# A helical minibinder against a TfoX N-terminal domain

The surface covered by this binder lay across several strands of a bacterial TfoX N-terminal domain-containing protein and the loops beside them. It was largely hydrophobic, rich in methionine and aromatic side chains, with lysines and arginines around its rim. All structures and binding outcomes here were computational predictions, and none was measured experimentally.

Target sequence: MARDAGLEAMVNDALRGQPGLITKAMFGGWVWMQHGNLLCGAKTDSLLVRLGKDNVAWALELPGVTAMMSGTRPMRGWVRASAEAYGGGATFDPLIAGALAFVATLPRK

Starting binder, 78 residues: EEEEEEEEEDMRIFIQVLDKAEEGDLRGFLRLARRLMRRIMRRRRRRGRSEEDDEELEDLFEFFRDMLAELMEKEAQQ

This is the structural model for those sequences.
């Protein structure tokens, strides 16, 4: 089972009031886009977060947060948080804030 | 298990498509978008079609079409 209704509810609540949101079912999970730009994604035990390549180092120090990998190469600017990480507000909230901050730097689509 | 790995790879490729579009790399965008679409079509043949899979494919097609149009406008401005 790839969808995670609990995690989806957490992300929806954290994004309440944000402008330009579109959500979709994709690739067995759920994704959030803001102004046409991918913001984050959720599936079982996995919160995928777009922080930007200059803003991942702090997140990678946190327990339960790892780089998103393509083979042996990290996908720059992306991290994956397990429930160990996103289950605590002290980690979850800054991850969401970081994603919003990065997407704000991108052209609106 | 194999299904989850396929879906994870699809997400990785989708992100790479987005990266190529943001870089203005038309050739890279087309190559990766085609790869992703082929993977999804193969999965549909193997697993059988569903309304949810058809909707996902349509959403992706429209999304990529819009991105392609933007990239072509940027190239025409050279």
């Amino acid at each position: 089972m790839a969808r995670d209704a609990g995690l989806e509810a957490m992300v929806n609540d954290a994004l309440r009031g944000q402008p330009g949101l579109i959500t979709k079912a994709m690739f067995g999970g759920w994704v959030w886009m803001q102004h046409g730009n991918l913001l984050c994604g959720a599936k079982t035990d996995s919160l995928l977060v777009r922080l930007g390549k200059d803003n991942v180092a702090w997140a990678l120090e946190l327990p339960g947060v790892t780089a998103m990998m393509s083979g042996t190469r990290p996908m720059r600017g992306w991290v994956r948080a397990s429930a160990e990480a996103y289950g605590g507000g002290a980690t979850f909230d800054p991850l969401i804030a970081g994603a919003l901050a990065f997407v704000a730097t991108l052209p609106r689509k | 298990e194999e299904e989850e790995e396929e879906e994870e790879e699809d997400m990785r490729i989708f992100i790479q498509v987005l990266d190529k579009a943001e870089e203005g790399d038309l050739r890279g965008f087309l190559r990766l978008a085609r790869r992703l679409m082929r993977r999804i079509m193969r999965r549909r043949r193997r697993r059988g079609r569903s309304e949810e899979d058809d909707e996902e494919l349509e959403d992706l097609f429209e999304f990529f079409r819009d991105m392609l149009a933007e990239l072509m406008e940027k190239e025409a401005q050279q």

The binder's first helix ran along the patch formed by target L38, L48, M68, M75 and W78, while all three of its helices met target F27 on a loop. The starting design was the first lead, and each variant was built on the current lead and compared with it.

## E7Q+R12K

Binder E7 rested against target F27, and binder R12 against target S70 and M75. Computed against the current lead, the pair came out flat for binding and was not kept. Q7 still touched target F27, while K12 lay on target M68 and M75 and hydrogen-bonded to the M69 backbone. Lysine preserved arginine's positive charge and long aliphatic stem, which probably made the exchange easy.

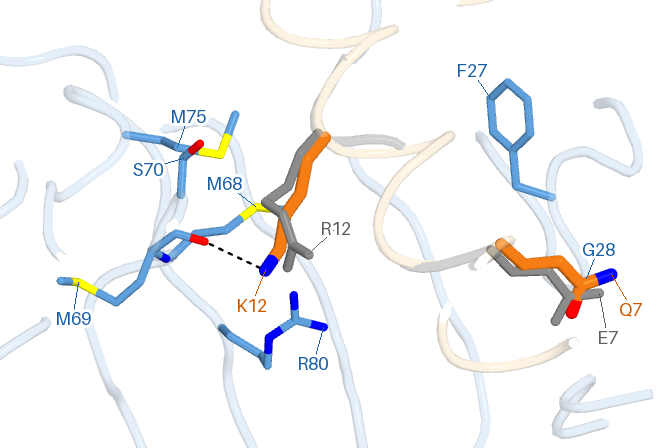
R12K and E7Q near target F27, M68, M69 and M75, with old side chains in gray, new ones in orange and target residues in blue. These views use one predicted model apiece and draw its polar contacts as dashes; the description keeps to bonds found in a majority of the models.

## D10N+E22A+D59F

Binder D10 touched target F27, while binder E22 and D59 formed salt bridges with target R50 and K24, respectively. With these mutations in place, predicted binding was about the same, so the lead stood. N10 kept its contact, A22 had no steady partner, and F59 spread over target K24, M26 and M33. The added hydrophobic packing may have offset the lost salt bridges.

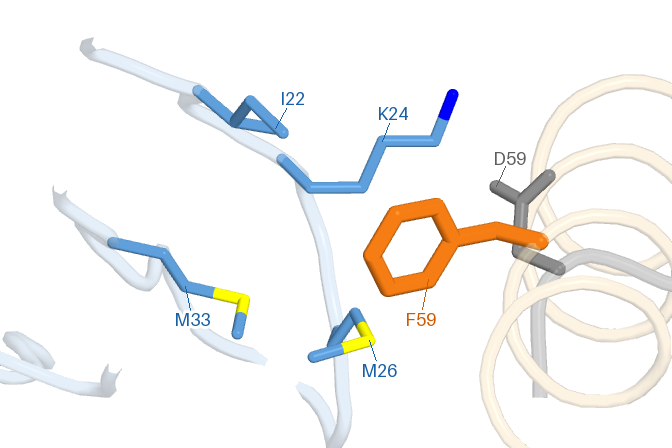
D59F beside target I22, K24, M26 and M33.

## E4Q+L18I+E56F

Binder E4 only grazed target K43, binder L18 lay against target L38, and binder E56 hydrogen-bonded to the backbone of target F27. Under this variant, the modelled interaction was strongly disfavored, and it was discarded. The binder could not be placed reliably, leaving no new contacts to interpret. Phenylalanine could not have made glutamate's hydrogen bond, but the other mutations may also have contributed.

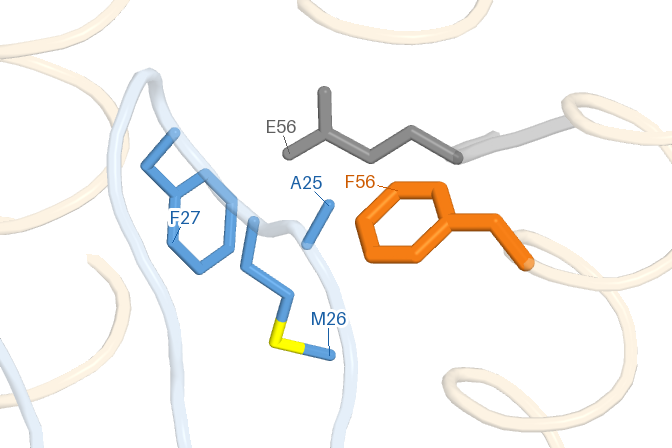
E56F beside target A25, M26 and F27.

## I15A+E22Y

Binder I15 sat among target M68, M75 and W78, and binder E22 paired with target R50. Taken together, the mutations appeared to disfavor predicted binding and were dropped. A15 reached only target W78, while Y22 leaned on target F102 and L106. Binder E8 also lost both its salt bridges. Shrinking isoleucine to a methyl group plausibly left the hydrophobic patch underfilled.

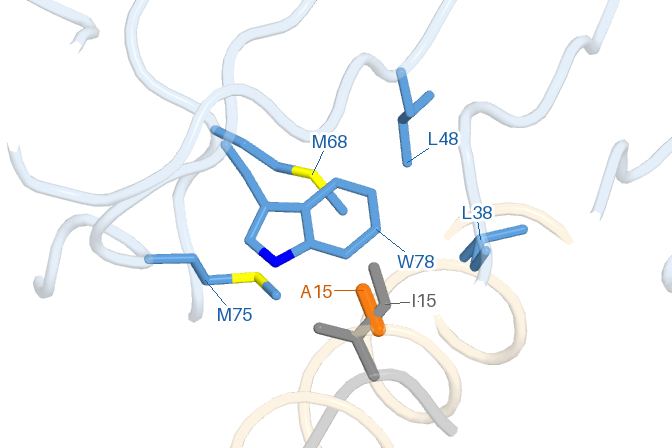
I15A among target L38, L48, M68, M75 and W78.

## D10K+Q16L+I40T

Binder D10 contacted target F27, which binder I40 just brushed, and binder Q16 skimmed target S70 and M75. The computed effect was unfavorable for binding, leaving the lead unchanged. K10 stayed on target F27 and L16 settled on target M75, but T40 made no lasting contact. A more polar neighbor for that aromatic ring, or extra positive charge near a basic rim, could have been responsible.

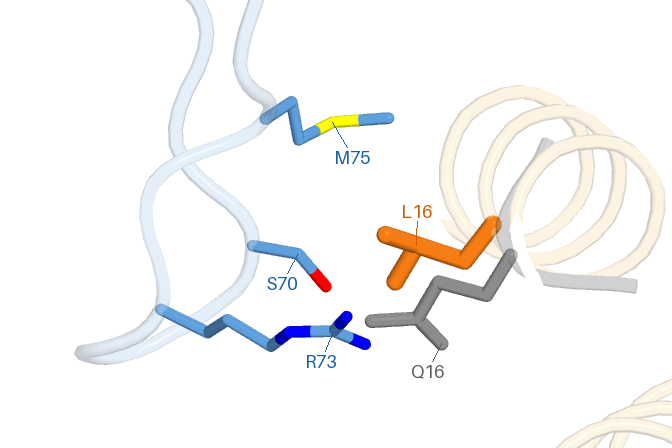
Q16L near target S70, R73 and M75.

## R12E+D59L

Binder R12 lay along target S70 and M75, and binder D59 was paired with target K24. This variant was predicted to bind more weakly than the current lead and was set aside. E12 hardly reached the target's loop, and L59 touched only target K24. Both positions seemed to have given up an interaction for little return, since glutamate was shorter than arginine and leucine covered less surface than phenylalanine had.

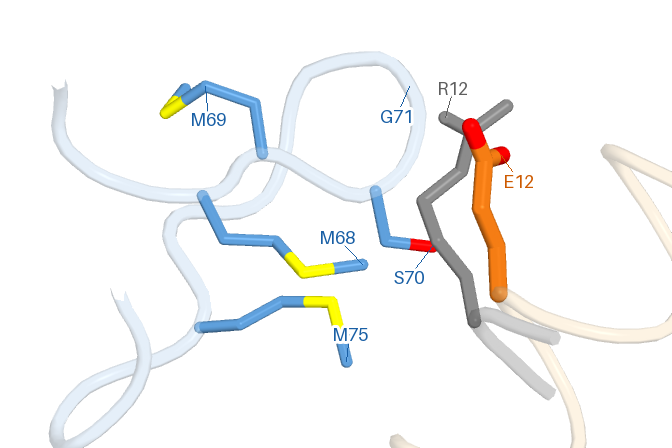
R12E near target M68, M69, S70 and M75.

## E8Q+Q16V+F63L

Binder E8 bridged target K43 and R80, binder Q16 lightly touched target S70 and M75, and binder F63 rested on target M33. The calculation was negative for binding, and the lead was retained. V16 met target M75 and L63 stayed on target M33. Q8 still touched target K43 but, being neutral, formed neither salt bridge, a likely cost that these combined mutations could not isolate.

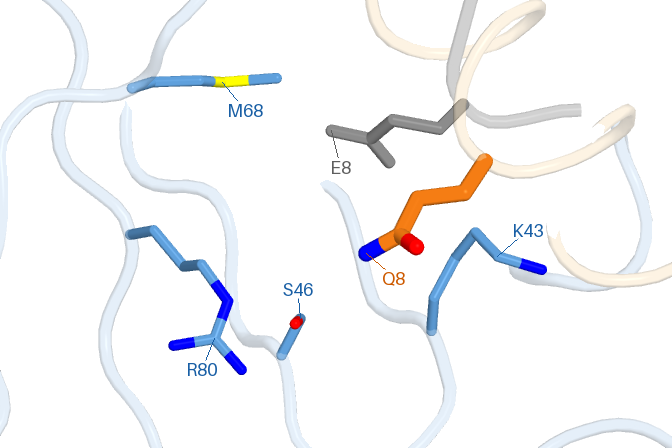
E8Q near target K43, S46, M68 and R80.

## D59E+L60F

Binder D59 formed its salt bridge with target K24, and binder L60 fitted against target M26 and F27. With both replaced, binding was expected to be weaker, so neither mutation was adopted. E59 preserved the salt bridge, whereas F60 touched target M26 but no longer F27. The rigid ring perhaps fitted this corner less well than leucine.

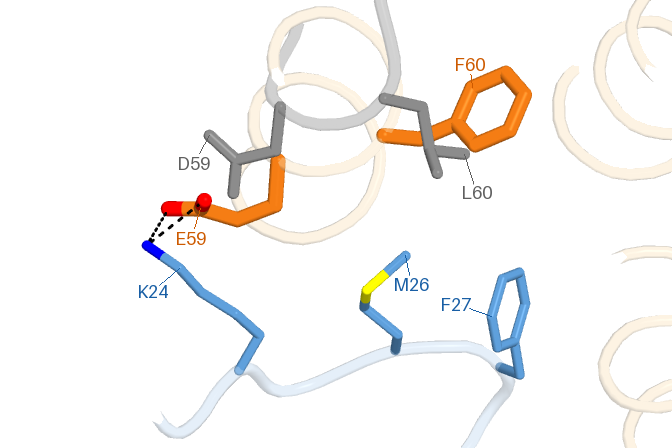
D59E and L60F beside target K24, M26 and F27.

## L18Q+D59F+D66R

Binder L18 contacted target L38, binder D59 paired with target K24, and binder D66 had no regular partner. The model favored the interaction under this variant, which became the current lead. Q18 hydrogen-bonded to the backbone of target L38, F59 covered target I22, K24, M26 and M33, and R66 made no steady contact. Binder D19 also gained a salt bridge with target R50.

Glutamine's amide probably satisfied an exposed backbone group, while phenylalanine suited the nonpolar strand surface. D59F had already appeared in a neutral variant, however, so it could not take the credit alone.

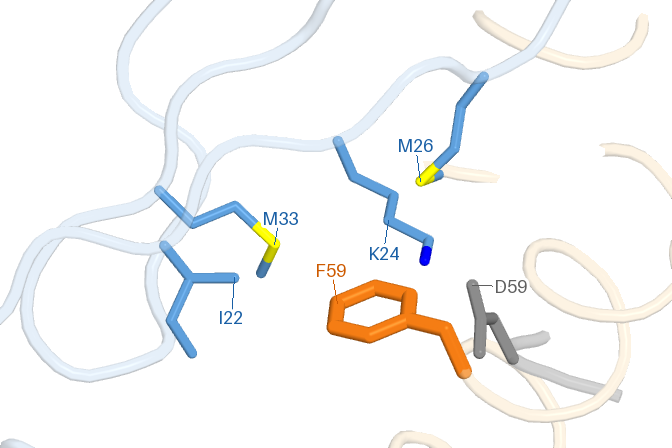
D59F against target I22, K24, M26 and M33.

## D10N+E70L

Binder D10 lay against target F27, and binder E70 only just reached target K109. As a pair, the mutations appeared to favor binding in the prediction, and both joined the lead. N10 remained on target F27, and L70 packed against target K109, presumably using the lysine's hydrocarbon stem. Removing a charge beside the aromatic ring may also have helped, although D10N had earlier been part of a flat result.

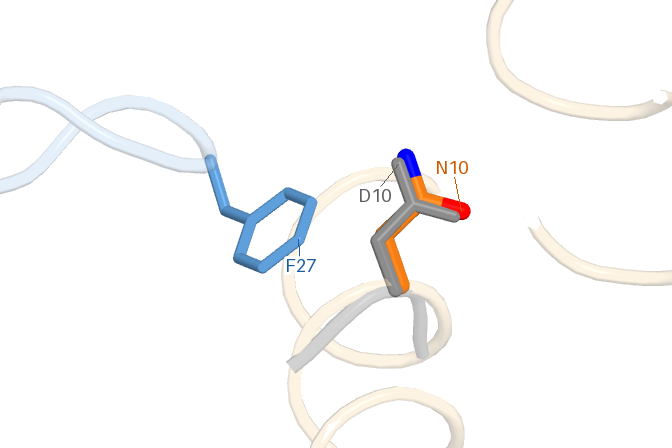
D10N next to target F27.

## R12M+F63S

In this lead, binder R12 touched target S70 and M75 and hydrogen-bonded to the M69 backbone, while binder F63 covered target M33. The predicted effect was strongly unfavorable, and the variant was rejected. M12 lay on target M68 and M75 without the hydrogen bond, and S63 lost steady contact. Serine probably left hydrophobic surface uncovered, and losing the basic side chain may have compounded that.

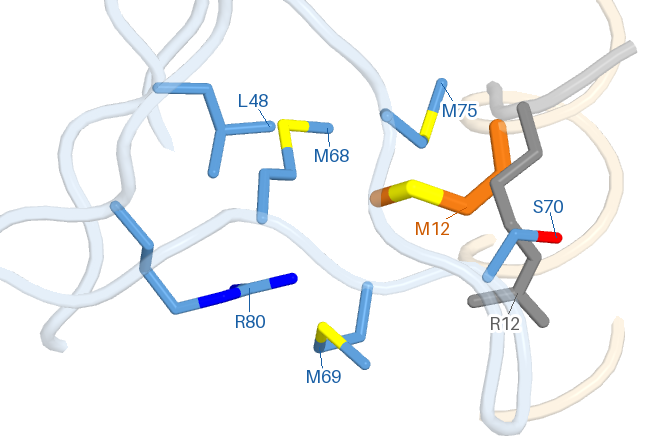
R12M near target M68, M69, S70 and M75.

## M11L+I40L+F63L

Binder M11 contacted target F27 and L48, binder I40 now rested on target F27, and binder F63 remained on target M33. This variant was computed to bind more strongly and took over as the current lead. L11 and L40 kept the same partners, while L63 moved against target G36. Binder I15 now reached target L48, and binder Q18 added a hydrogen bond to target R50.

Leucine favors helices and is less flexible than methionine, so the gain may have come from a better-settled fit. F63L had also appeared in a weaker variant, leaving its own contribution uncertain.

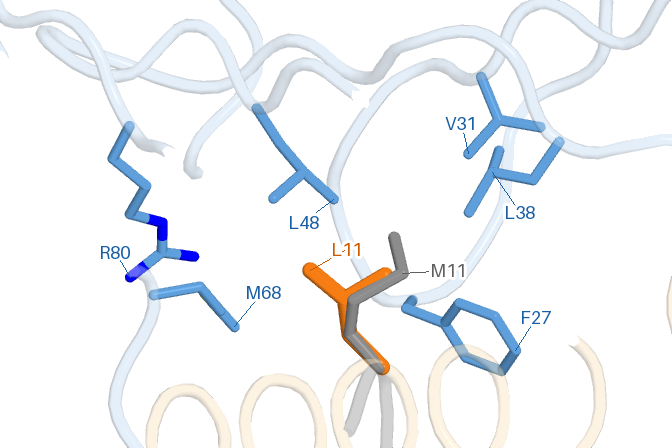
M11L among target F27, V31, L38 and L48.

## E7Q+K20A

Binder E7 touched target F27, and binder K20 had no stable target contact. The computed result was flat for binding, so the lead stayed. Q7 touched target F27 and G28, A20 remained unengaged, and binder E56 lost its backbone hydrogen bond. As before, position 7 seemed not to need a charge.

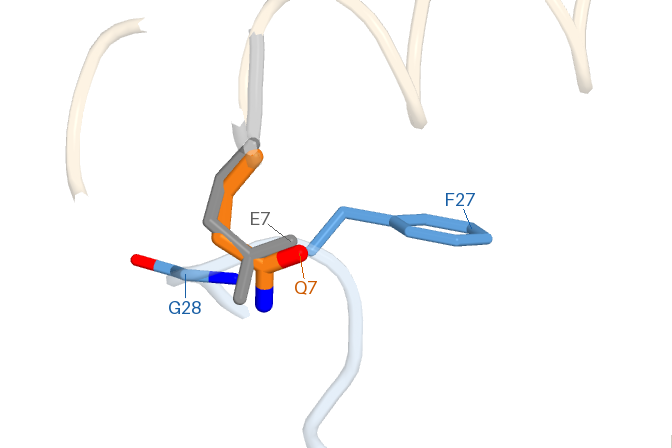
E7Q beside target F27 and G28.

## R12K+A21D+E22A

Binder R12 lay on target S70 and M75, binder A21 had no steady partner, and binder E22 now leaned on target L106. With all three changed, modelled binding matched the current lead, which was kept. K12 hydrogen-bonded to the target M69 backbone, D21 formed a salt bridge with target K109, and A22 largely withdrew. The gains and losses may have balanced.

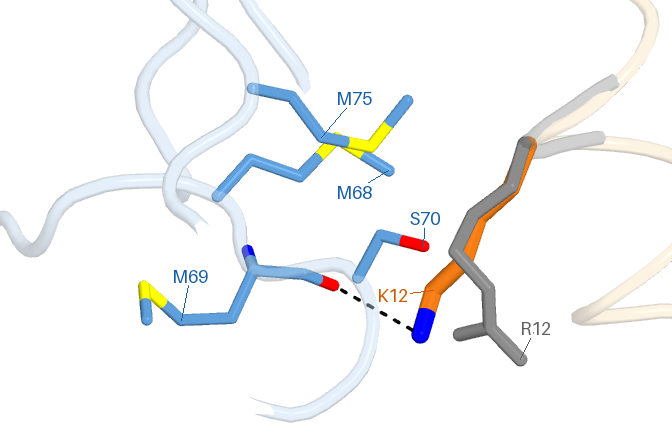
R12K near target M68, M69, S70 and M75.

## R12K+A21D+Q77A

Binder R12 again started on target S70 and M75, and neither A21 nor Q77 of the binder engaged the target consistently. The interaction was predicted to be essentially unaffected, and the variant was not carried forward. K12 and D21 repeated their polar contacts, and A77 found no partner. Even with binder E22 retained, the new salt bridge brought no evident benefit, perhaps because solvent competed for it.

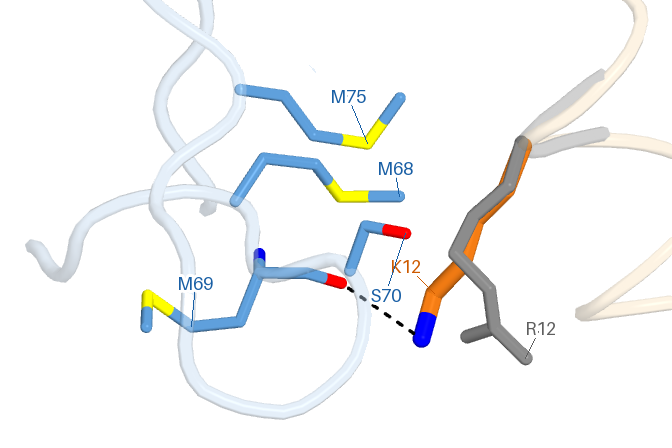
R12K alongside target M68, M69, S70 and M75.

## L36I+E56W+L63T

Binder L36 touched target F27, binder E56 lay on target M26 and hydrogen-bonded to the F27 backbone, and binder L63 met target G36. In combination, these mutations appeared to disfavor computed binding sharply and were dropped. I36 kept its contact, W56 lay over target M26 and F27 and hydrogen-bonded to the A25 backbone, and T63 made only glancing contact. Binder D19 lost its hold on target W78. The bulky indole may have shifted the binder, while threonine covered less hydrophobic surface.

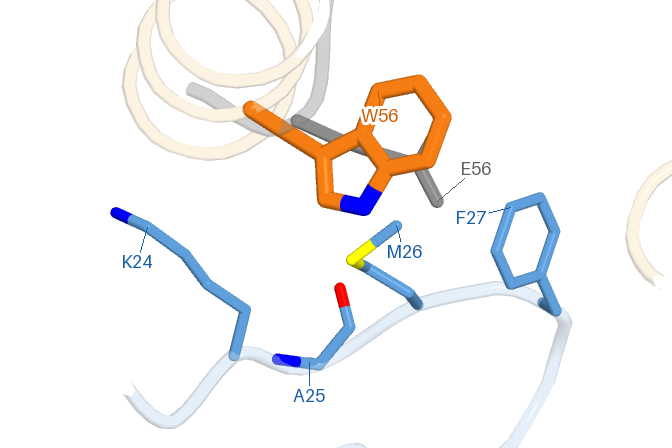
E56W beside target K24, A25, M26 and F27.

## The resulting design

The best design was the lead produced by M11L+I40L+F63L, which also carried L18Q+D59F+D66R and D10N+E70L. Its predicted binding was far better than the start's, and its interface was modelled with confidence.

Final sequence: EEEEEEEEENLRIFIQVQDKAEEGDLRGFLRLARRLMRRLMRRRRRRGRSEEDDEELEFLFELFRRMLALLMEKEAQQ

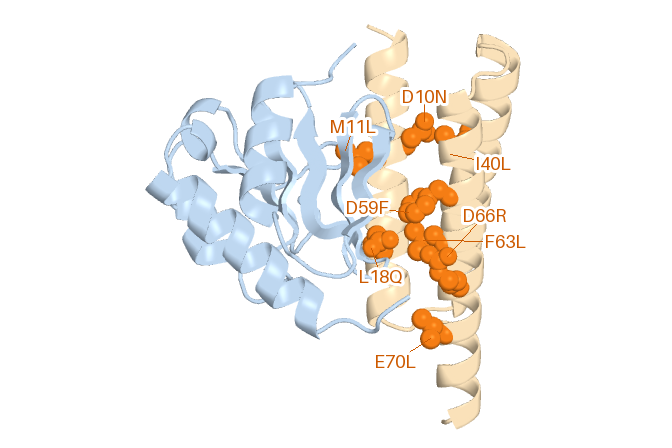
The final complex, with the target pale blue, the binder pale orange and side chains that differ from the start as orange spheres.

## What the predictions favored

Mutations always came in groups, so preferences at single positions remained inferences. The predictions favored hydrophobic cover for target F27, supplied by binder L11, F14, L36, L40 and L60, and a full-sized aliphatic residue at binder position 15 against target L48, M68, M75 and W78. On the third helix, binder F59 covered the strand surface, position 63 accepted leucine or phenylalanine, and L70 met target K109.

The favored polar contacts joined binder E8 to target K43 and R80, binder Q18 to target R50 and the L38 backbone, and binder E56 to the target F27 backbone. Binder position 12 accepted arginine or lysine, whereas positions 7, 20, 21, 22 and 77 tolerated the changes made in neutral variants.

The clearest things to avoid were aromatics at binder position 56 and small polar residues at 63, since every large predicted loss included at least one of them. Alanine at 15, phenylalanine at 60, a neutral residue at 8 and a nonbasic one at 12 also appeared only in variants predicted to bind more weakly.